A phenylalanine in a loop of a bacterial RelE/StbE family toxin was the hub of this site, with side chains from a nanobody's framework, CDR2 and CDR3 all resting against it.

The toxin: MVRINWTDQAVYDLKEIADFISKDSVKYARFQVKRLKTRTDILKTNPFSGQNTDFFNDKTIRQLTEGSYIIIYKIINESRIDILTVHHTARNLNKRNLGL

The starting nanobody: QVQLQESGGGLVQAGGSLRLSCAASEHIGNLLAAGWFRQAPGKEREFVAAILVGADTTYYADSVKGRFTISRDNAKRTQYLQMSSLKPEDTAVYYCAALAGTGRLSSSTSYDYWGQGTQVTVSS

Folding the sequences together gives this model.
């Protein structure tokens, strides 16, 4: 079974997401953070279940989608996965990432 | 507002070494990767190296592989480019960059934050 490690950046990102949502609903903020964490549980048994991101042709960097959020992770080895960052899809639209 | 600041550029003889540094003024949300690009006069900005912030995984352009090493001290919000075995064709303005969110690591259009650049000149 593979261990999920949440990097410092990913923890920071969850806090930022929670703070943003809490402006409108603390209850929903807690719920969303829990859903994001739970979404990664599939990786413990199915580490390659996320989509390949084509990051410099590295098959070990993958992403999961949960609602309007993207969870980017890396398969470090046969026993470890690191959650690298979590971000809202609207962040990409705001920075015009799609202009590629 | 995030500011990236390069330092460590200068004049060096062929075969020599330089170490570039780039510090961020504050934490960058959703930071996936730190990168270095370079631009020689009359040429397009080209990818040099990138590091995944959380995983210490590094990527290099073929032209610098084996000679350059990217690293990052996350506590200092500082990335480094150790350049060794420098050649005249390495002469360029070097830019540090930060990728927040997703994108291709080797594409300059994927990076959200840029430094002002530091000149590296390699004399023969």
């Amino acid at each position: 079974m593979v261990r999920i490690n949440w990097t410092d950046q990913a923890v920071y990102d969850l806090k930022e997401i929670a703070d943003f949502i809490s402006k409108d609903s603390v209850k929903y903020a807690r719920f969303q953070v829990k859903r994001l964490k739970t979404r990664t549980d599939i990786l413990k048994t199915n580490p390659f279940s996320g989509q390949n991101t084509d990051f410099f042709n590295d098959k070990t960097i993958r992403q999961l989608t949960e609602g309007s959020y993207i969870i980017i992770y890396k398969i470090i080895n046969e026993s470890r996965i690191d959650i690298l960052t979590v971000h809202h899809t609207a962040r990409n639209l705001n920075k015009r990432n799609l202009g590629l | 507002q995030v500011q990236l600041q390069e330092s460590g550029g200068g004049l060096v003889q062929a075969g020599g070494s330089l170490r570039l540094s780039c510090a961020a003024s504050e934490h960058i949300g959703n930071l996936l990767a730190a990168g270095w690009f370079r631009q020689a006069p009359g040429k397009e900005r080209e990818f040099v190296a990138a590091i995944l912030v959380g995983a210490d995984t590094t990527y290099y352009a073929d032209s610098v592989k084996g000679r350059f090493t990217i690293s990052r001290d996350n506590a200092k919000r500082t990335q480094y480019l150790q350049m060794s075995s420098l050649k005249p064709e390495d002469t360029a303005v070097y830019y540090c960059a930060a990728l927040a969110g997703t994108g291709r690591l080797s594409s300059s259009t994927s990076y959200d934050y840029w430094g002002q650049g530091t000149q590296v000149t390699v004399s023969s």

That residue was the target's F56. Nearby lay its hydrophobic F55, I61, I72 and L84, with charged D13 and K95 also in the site. Every substitution below is in the nanobody, numbered sequentially along its chain, and the baseline is the best design up to that point. Structures and outcomes alike came from computer prediction, with nothing measured at the bench.

The first candidate was L32D, replacing a CDR1 leucine that lay against the target's F55, I72 and L84. With this substitution, predicted binding weakened sharply. No reliable pose emerged, probably because a charged carboxylate is costly to bury among hydrophobic side chains.

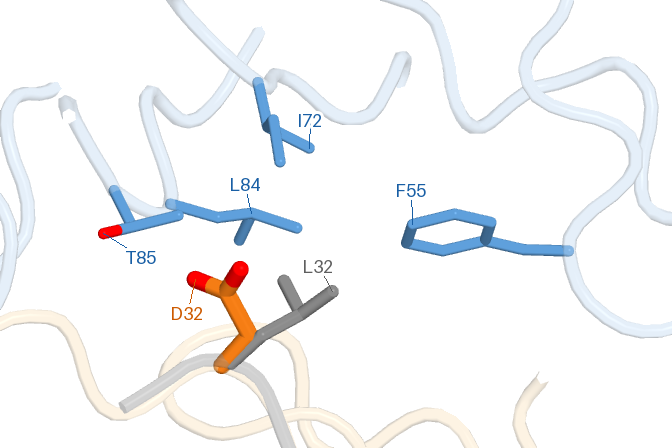
L32D overlaid on the baseline pose near target F55, I72, L84 and T85, with the old side chain gray, the new one orange and target residues blue. In every panel, a dashed line is a polar contact in that particular model; some don't hold up in repeat predictions, and the text doesn't count them.

Next came L31Q with L52K. L31 grazed the target's Q9 and T85, while L52 in CDR2 rested on its I61. The modelled hold became far looser, and the complex could not be placed confidently. Lysine beside a hydrophobic patch is a plausible cause, though neither substitution was tested alone.

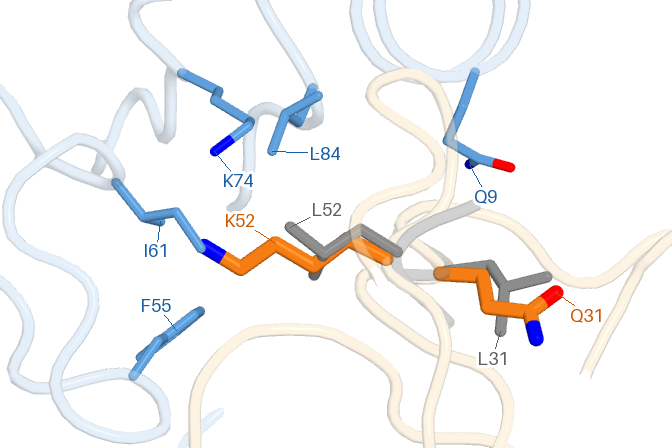
L31Q and L52K overlaid on the baseline pose near target Q9, I61, K74 and L84.

G29E added a side chain where glycine had brushed the target's Q9, Y12, D13 and R91. This variant was predicted to bind about as well as the baseline, which stayed in place. The glutamate leaned on the target's E16, so added contact may have been offset by repulsion between like charges.

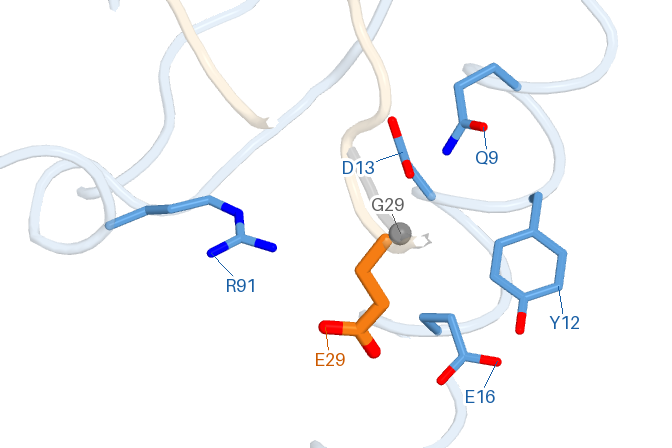
G29E with target Y12, D13, E16 and R91.

G101L replaced a CDR3 glycine that lightly touched the target's I72, H87 and K95. Relative to the baseline, computed binding deteriorated. There was no dependable pose to inspect, but the loop may need glycine's small size or flexibility here.

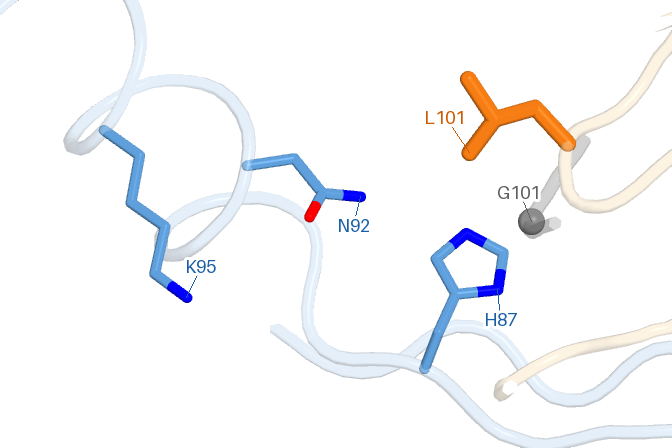
G101L with target H87, N92 and K95.

L105Y changed a CDR3 leucine that sat against the target's F56. Predicted binding improved, and this became the baseline. The tyrosine kept that contact, plausibly gaining from one aromatic ring meeting another. Its surroundings shifted too: binder L32 and L52 reached F56, while F47 and S106 left it, and binder Y59 lost a hydrogen bond to target D58.

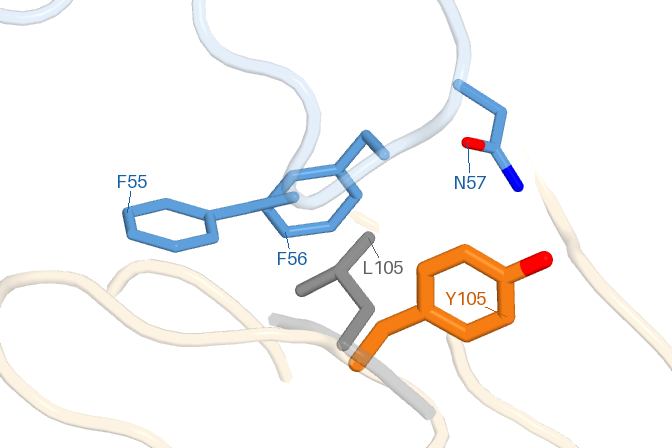
L105Y with target F55, F56 and N57.

G101S was then paired with D112I. G101 skimmed the target's I72 and H87, and D112 had no steady partner in this baseline. The modelled grip was much looser. The serine only grazed target F55, and the isoleucine target K95 and L100. Losing the glycine or losing an acid near K95 could each have contributed.

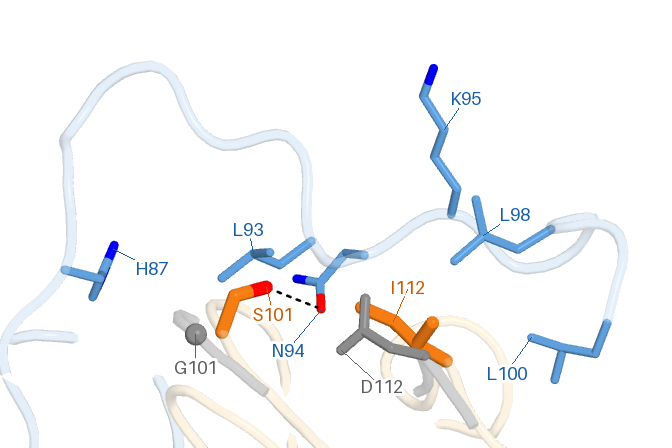
G101S and D112I with target H87, K95, L98 and L100.

G29P and N30G altered neighboring CDR1 positions. G29 lay lightly against the target's Q9, Y12 and D13, while N30 touched its H87 and hydrogen-bonded to D13 and the backbone of V86. The pair made a better predicted binder and was carried forward. Proline settled on target E16, and glycine kept the backbone bond to D13. In CDR3, A100 gained contact with target R91, and T102 a hydrogen bond to N92. A rigid residue beside a flexible one may have shaped the loop better, though the credit cannot be divided.

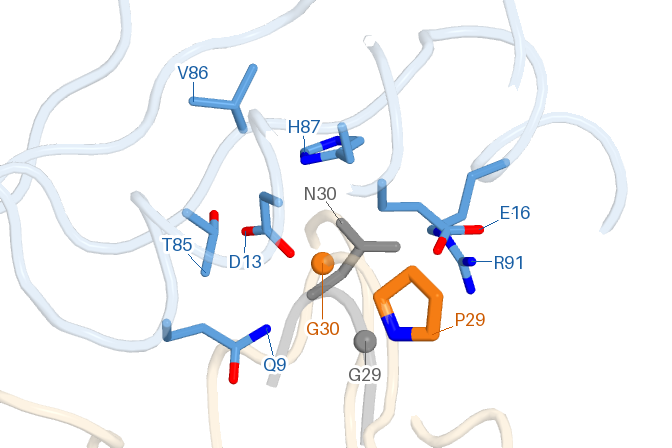
G29P and N30G with target D13, E16, V86, H87 and R91.

The next candidate combined P29L and L31I, at residues touching the target's E16 and Q9 respectively. Computed binding declined. Leucine spread across target Y12, D13 and E16, and isoleucine kept Q9, but binder L52 lost target L84 and binder A100 lost R91. Extra local contact may have come at the expense of the wider fit.

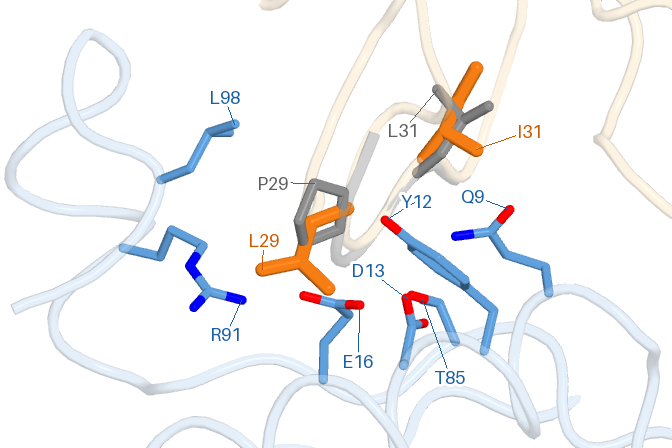
P29L and L31I with target Q9, Y12, D13 and E16.

L52T shortened a leucine that now spanned the target's F56, I61 and L84. With threonine there, predicted binding fell steeply and no convincing pose remained. A smaller, more polar side chain probably could not fill this hydrophobic spot.

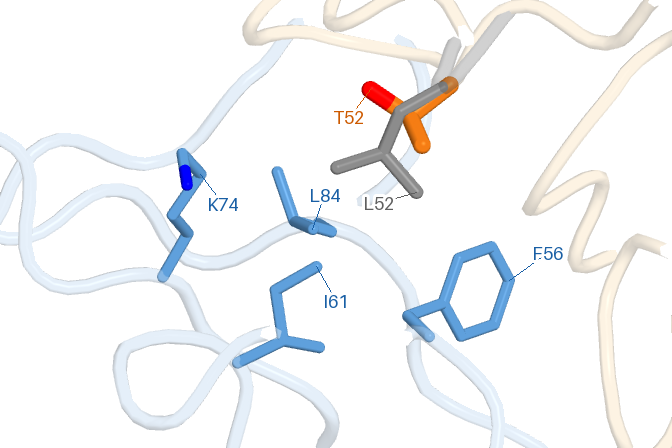
L52T overlaid on the baseline pose near target F56, I61, K74 and L84.

H27Y came with I28Q. H27 rested on the target's Y12, and the backbone of I28 hydrogen-bonded to its Q9. The modelled hold was neither tighter nor looser, so the baseline stood. Tyrosine kept Y12 and added hydrogen bonding to Q9, while glutamine preserved the backbone bond. The new bonds may merely have replaced ones to water.

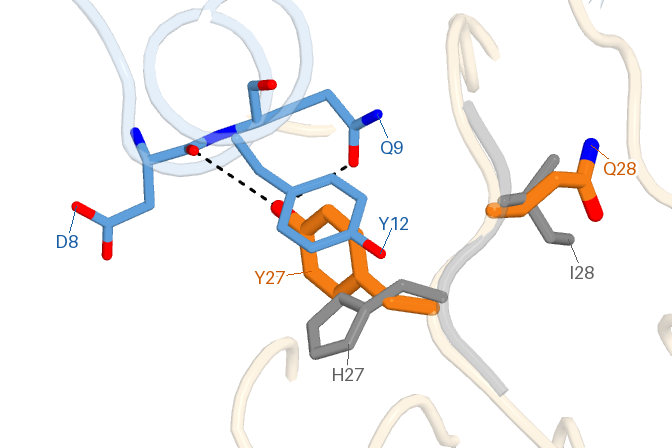
H27Y and I28Q with target D8, Q9 and Y12.

L52F put an aromatic ring in place of the leucine touching the target's F56, I61 and L84. The variant was predicted to bind far worse than the baseline. Phenylalanine kept F56 and I61 but missed L84, and binder A33 and Y59 came away from F56. Taken with threonine, this suggests that the position needs leucine's shape as well as its hydrophobicity.

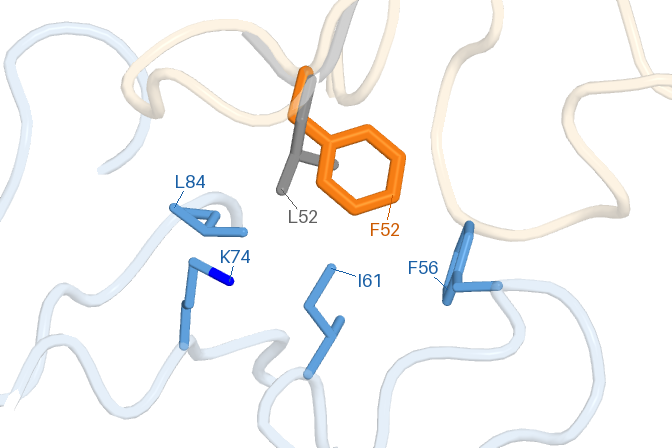
L52F with target F56, I61, K74 and L84.

Y59D and T102M followed. Y59 lay on the target's F56, while T102 touched its F55 and I72 and hydrogen-bonded to N92 and K95. Computed binding improved, giving a new baseline. Aspartate stayed against F56. Methionine kept F55, I72 and the backbone bond to N92, gave up the other hydrogen bonding, and reached target T53. Binder L32 and A33 moved from F56 to F55. A long, flexible, nonpolar side chain plausibly suits that surface, but Y59D may also have contributed.

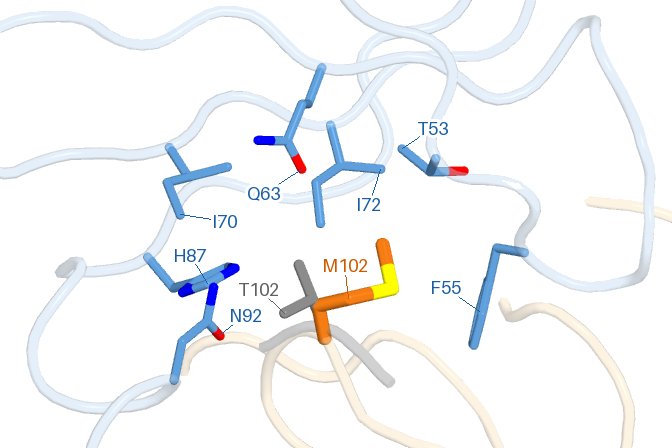
T102M with target T53, F55, I72 and N92.

A55V was tried with D112M. A55 just reached the target's K74, and D112 now formed a salt bridge with its K95. Together they weakened predicted binding. Valine rested on K74 and methionine on K95, but the salt bridge was gone, along with the contact of binder A100 with R91 and the bond from binder M102 to N92. Nonpolar contact may have been a poor trade for the charge pair.

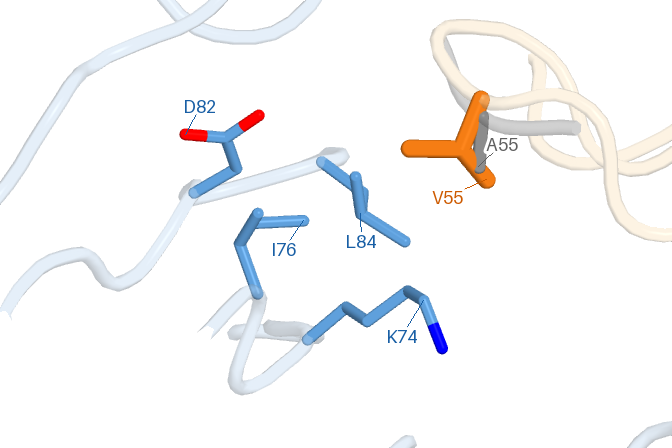
A55V with target K74, I76, D82 and L84.

L32D returned alongside G54S. L32 sat against the target's F55, I72 and T85, while G54 had no consistent contact. The modelled hold was far looser, and the nanobody took a different pose. There the aspartate formed a salt bridge with target R35 and hydrogen-bonded to Y28 and Q32, with the serine also bonding to Q32. As before, the original hydrophobic patch seemed not to accept an acid.

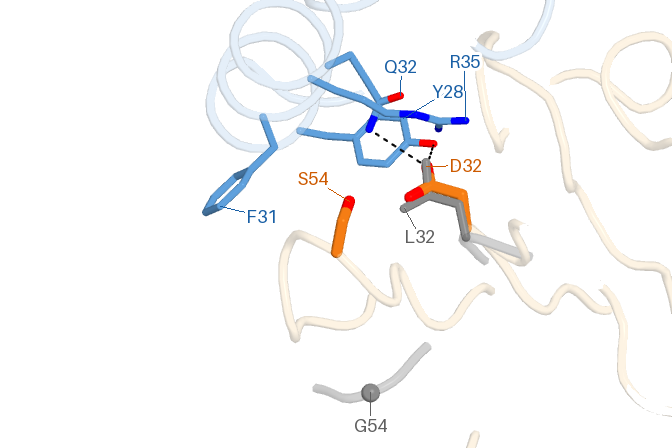
L32D and G54S in an overlay of baseline and candidate, with target Y28, F31, Q32 and R35.

A55D and A100Q replaced two alanines. A55 grazed the target's K74, while A100 touched its R91 and made a backbone hydrogen bond to K95. This was a much poorer predicted binder, with no trustworthy pose. Glutamine might crowd the close approach of CDR3, but the aspartate could equally be responsible.

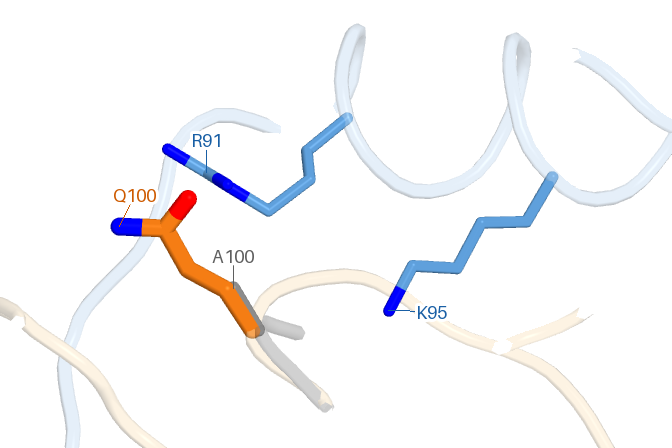
A100Q overlaid on the baseline pose near target R91 and K95.

L52F was next combined with T57V. L52 contacted the target's F55, F56, I61 and L84, and T57 its F56. Computed binding deteriorated severely, leaving the pose uncertain. That matched the result for L52F alone and revealed little about the valine.

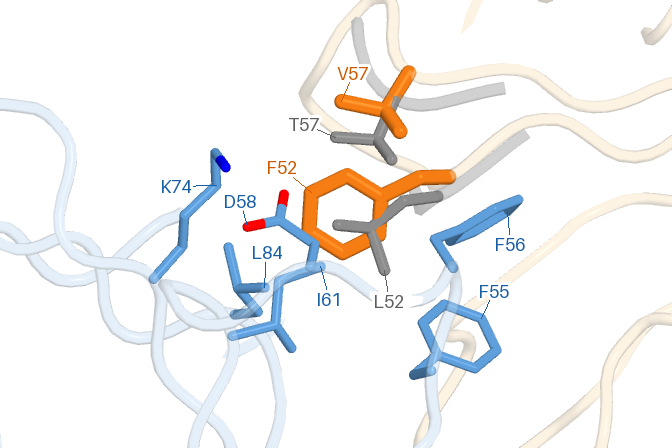
L52F and T57V with target F55, F56, I61 and L84.

L31I was paired with T58D. L31 lay on the target's Q9, and T58 brushed its F56. With both introduced, predicted binding weakened. The new residues made essentially the same contacts as the old, so the contacts offer no explanation.

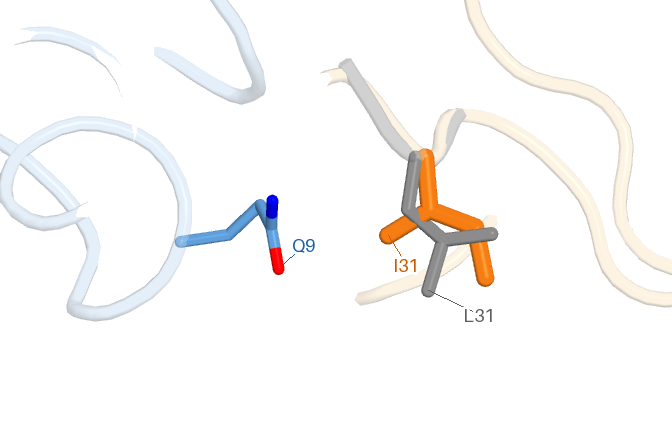
L31I with target Q9.

L99Y enlarged a CDR3 leucine that touched both F55 and K95 of the target. The modelled grip loosened greatly. Tyrosine kept only F55, binder A100 lost target R91 and its bond to K95, and binder M102 lost F55. The bulkier ring probably displaced this stretch of the loop.

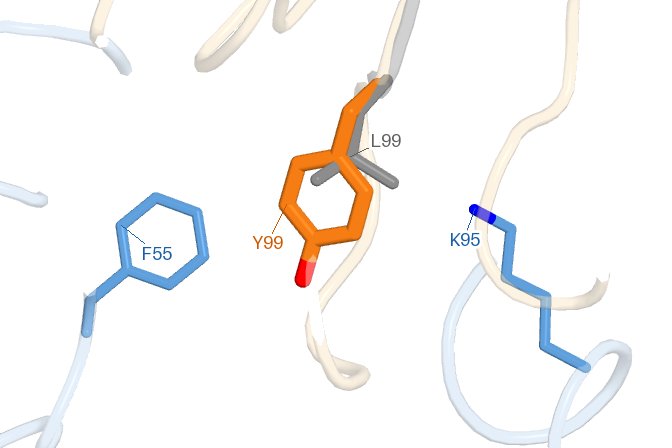
L99Y with target F55 and K95.

The best design overall was therefore the baseline carrying G29P, N30G, Y59D, T102M and L105Y. It was predicted to bind far better than the starting nanobody, with a confidently modelled interface.

Its sequence: QVQLQESGGGLVQAGGSLRLSCAASEHIPGLLAAGWFRQAPGKEREFVAAILVGADTTDYADSVKGRFTISRDNAKRTQYLQMSSLKPEDTAVYYCAALAGMGRYSSSTSYDYWGQGTQVTVSS

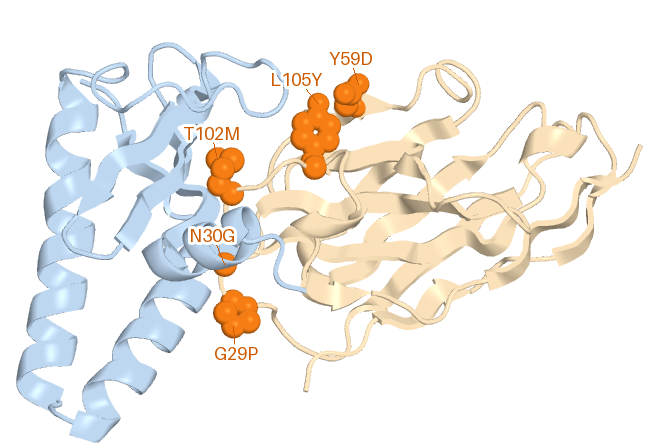
The final complex, with the target pale blue, the nanobody pale orange and side chains that differ from the start as orange spheres.

For this target, the predictions favor a closely fitted hydrophobic cover over its F55, F56, I61, I72 and L84. On the binder, that means leucines at 32, 52 and 99, and tyrosine at 105 against both phenylalanines. Methionine at 102 also fitted, though it was only tested together with aspartate at 59.

Around that core, the favored design relies on backbone hydrogen bonds: from CDR1, with its proline and glycine at 29 and 30, to the target's Q9, D13 and T85, and from CDR3 to its N92 and K95. Small residues at binder 100 and 101 and an aspartate at 112, paired with target K95, look worth keeping, although only position 101 was tested alone.

The predictions argue against an acid at binder 32, a smaller polar or larger aromatic residue at 52, and extra bulk at 99 or 101. Added polar contacts at the edge of CDR1 brought no predicted gain, and an aromatic ring helped at 105 but hurt at 52 and 99, so each side chain should be matched to the space available.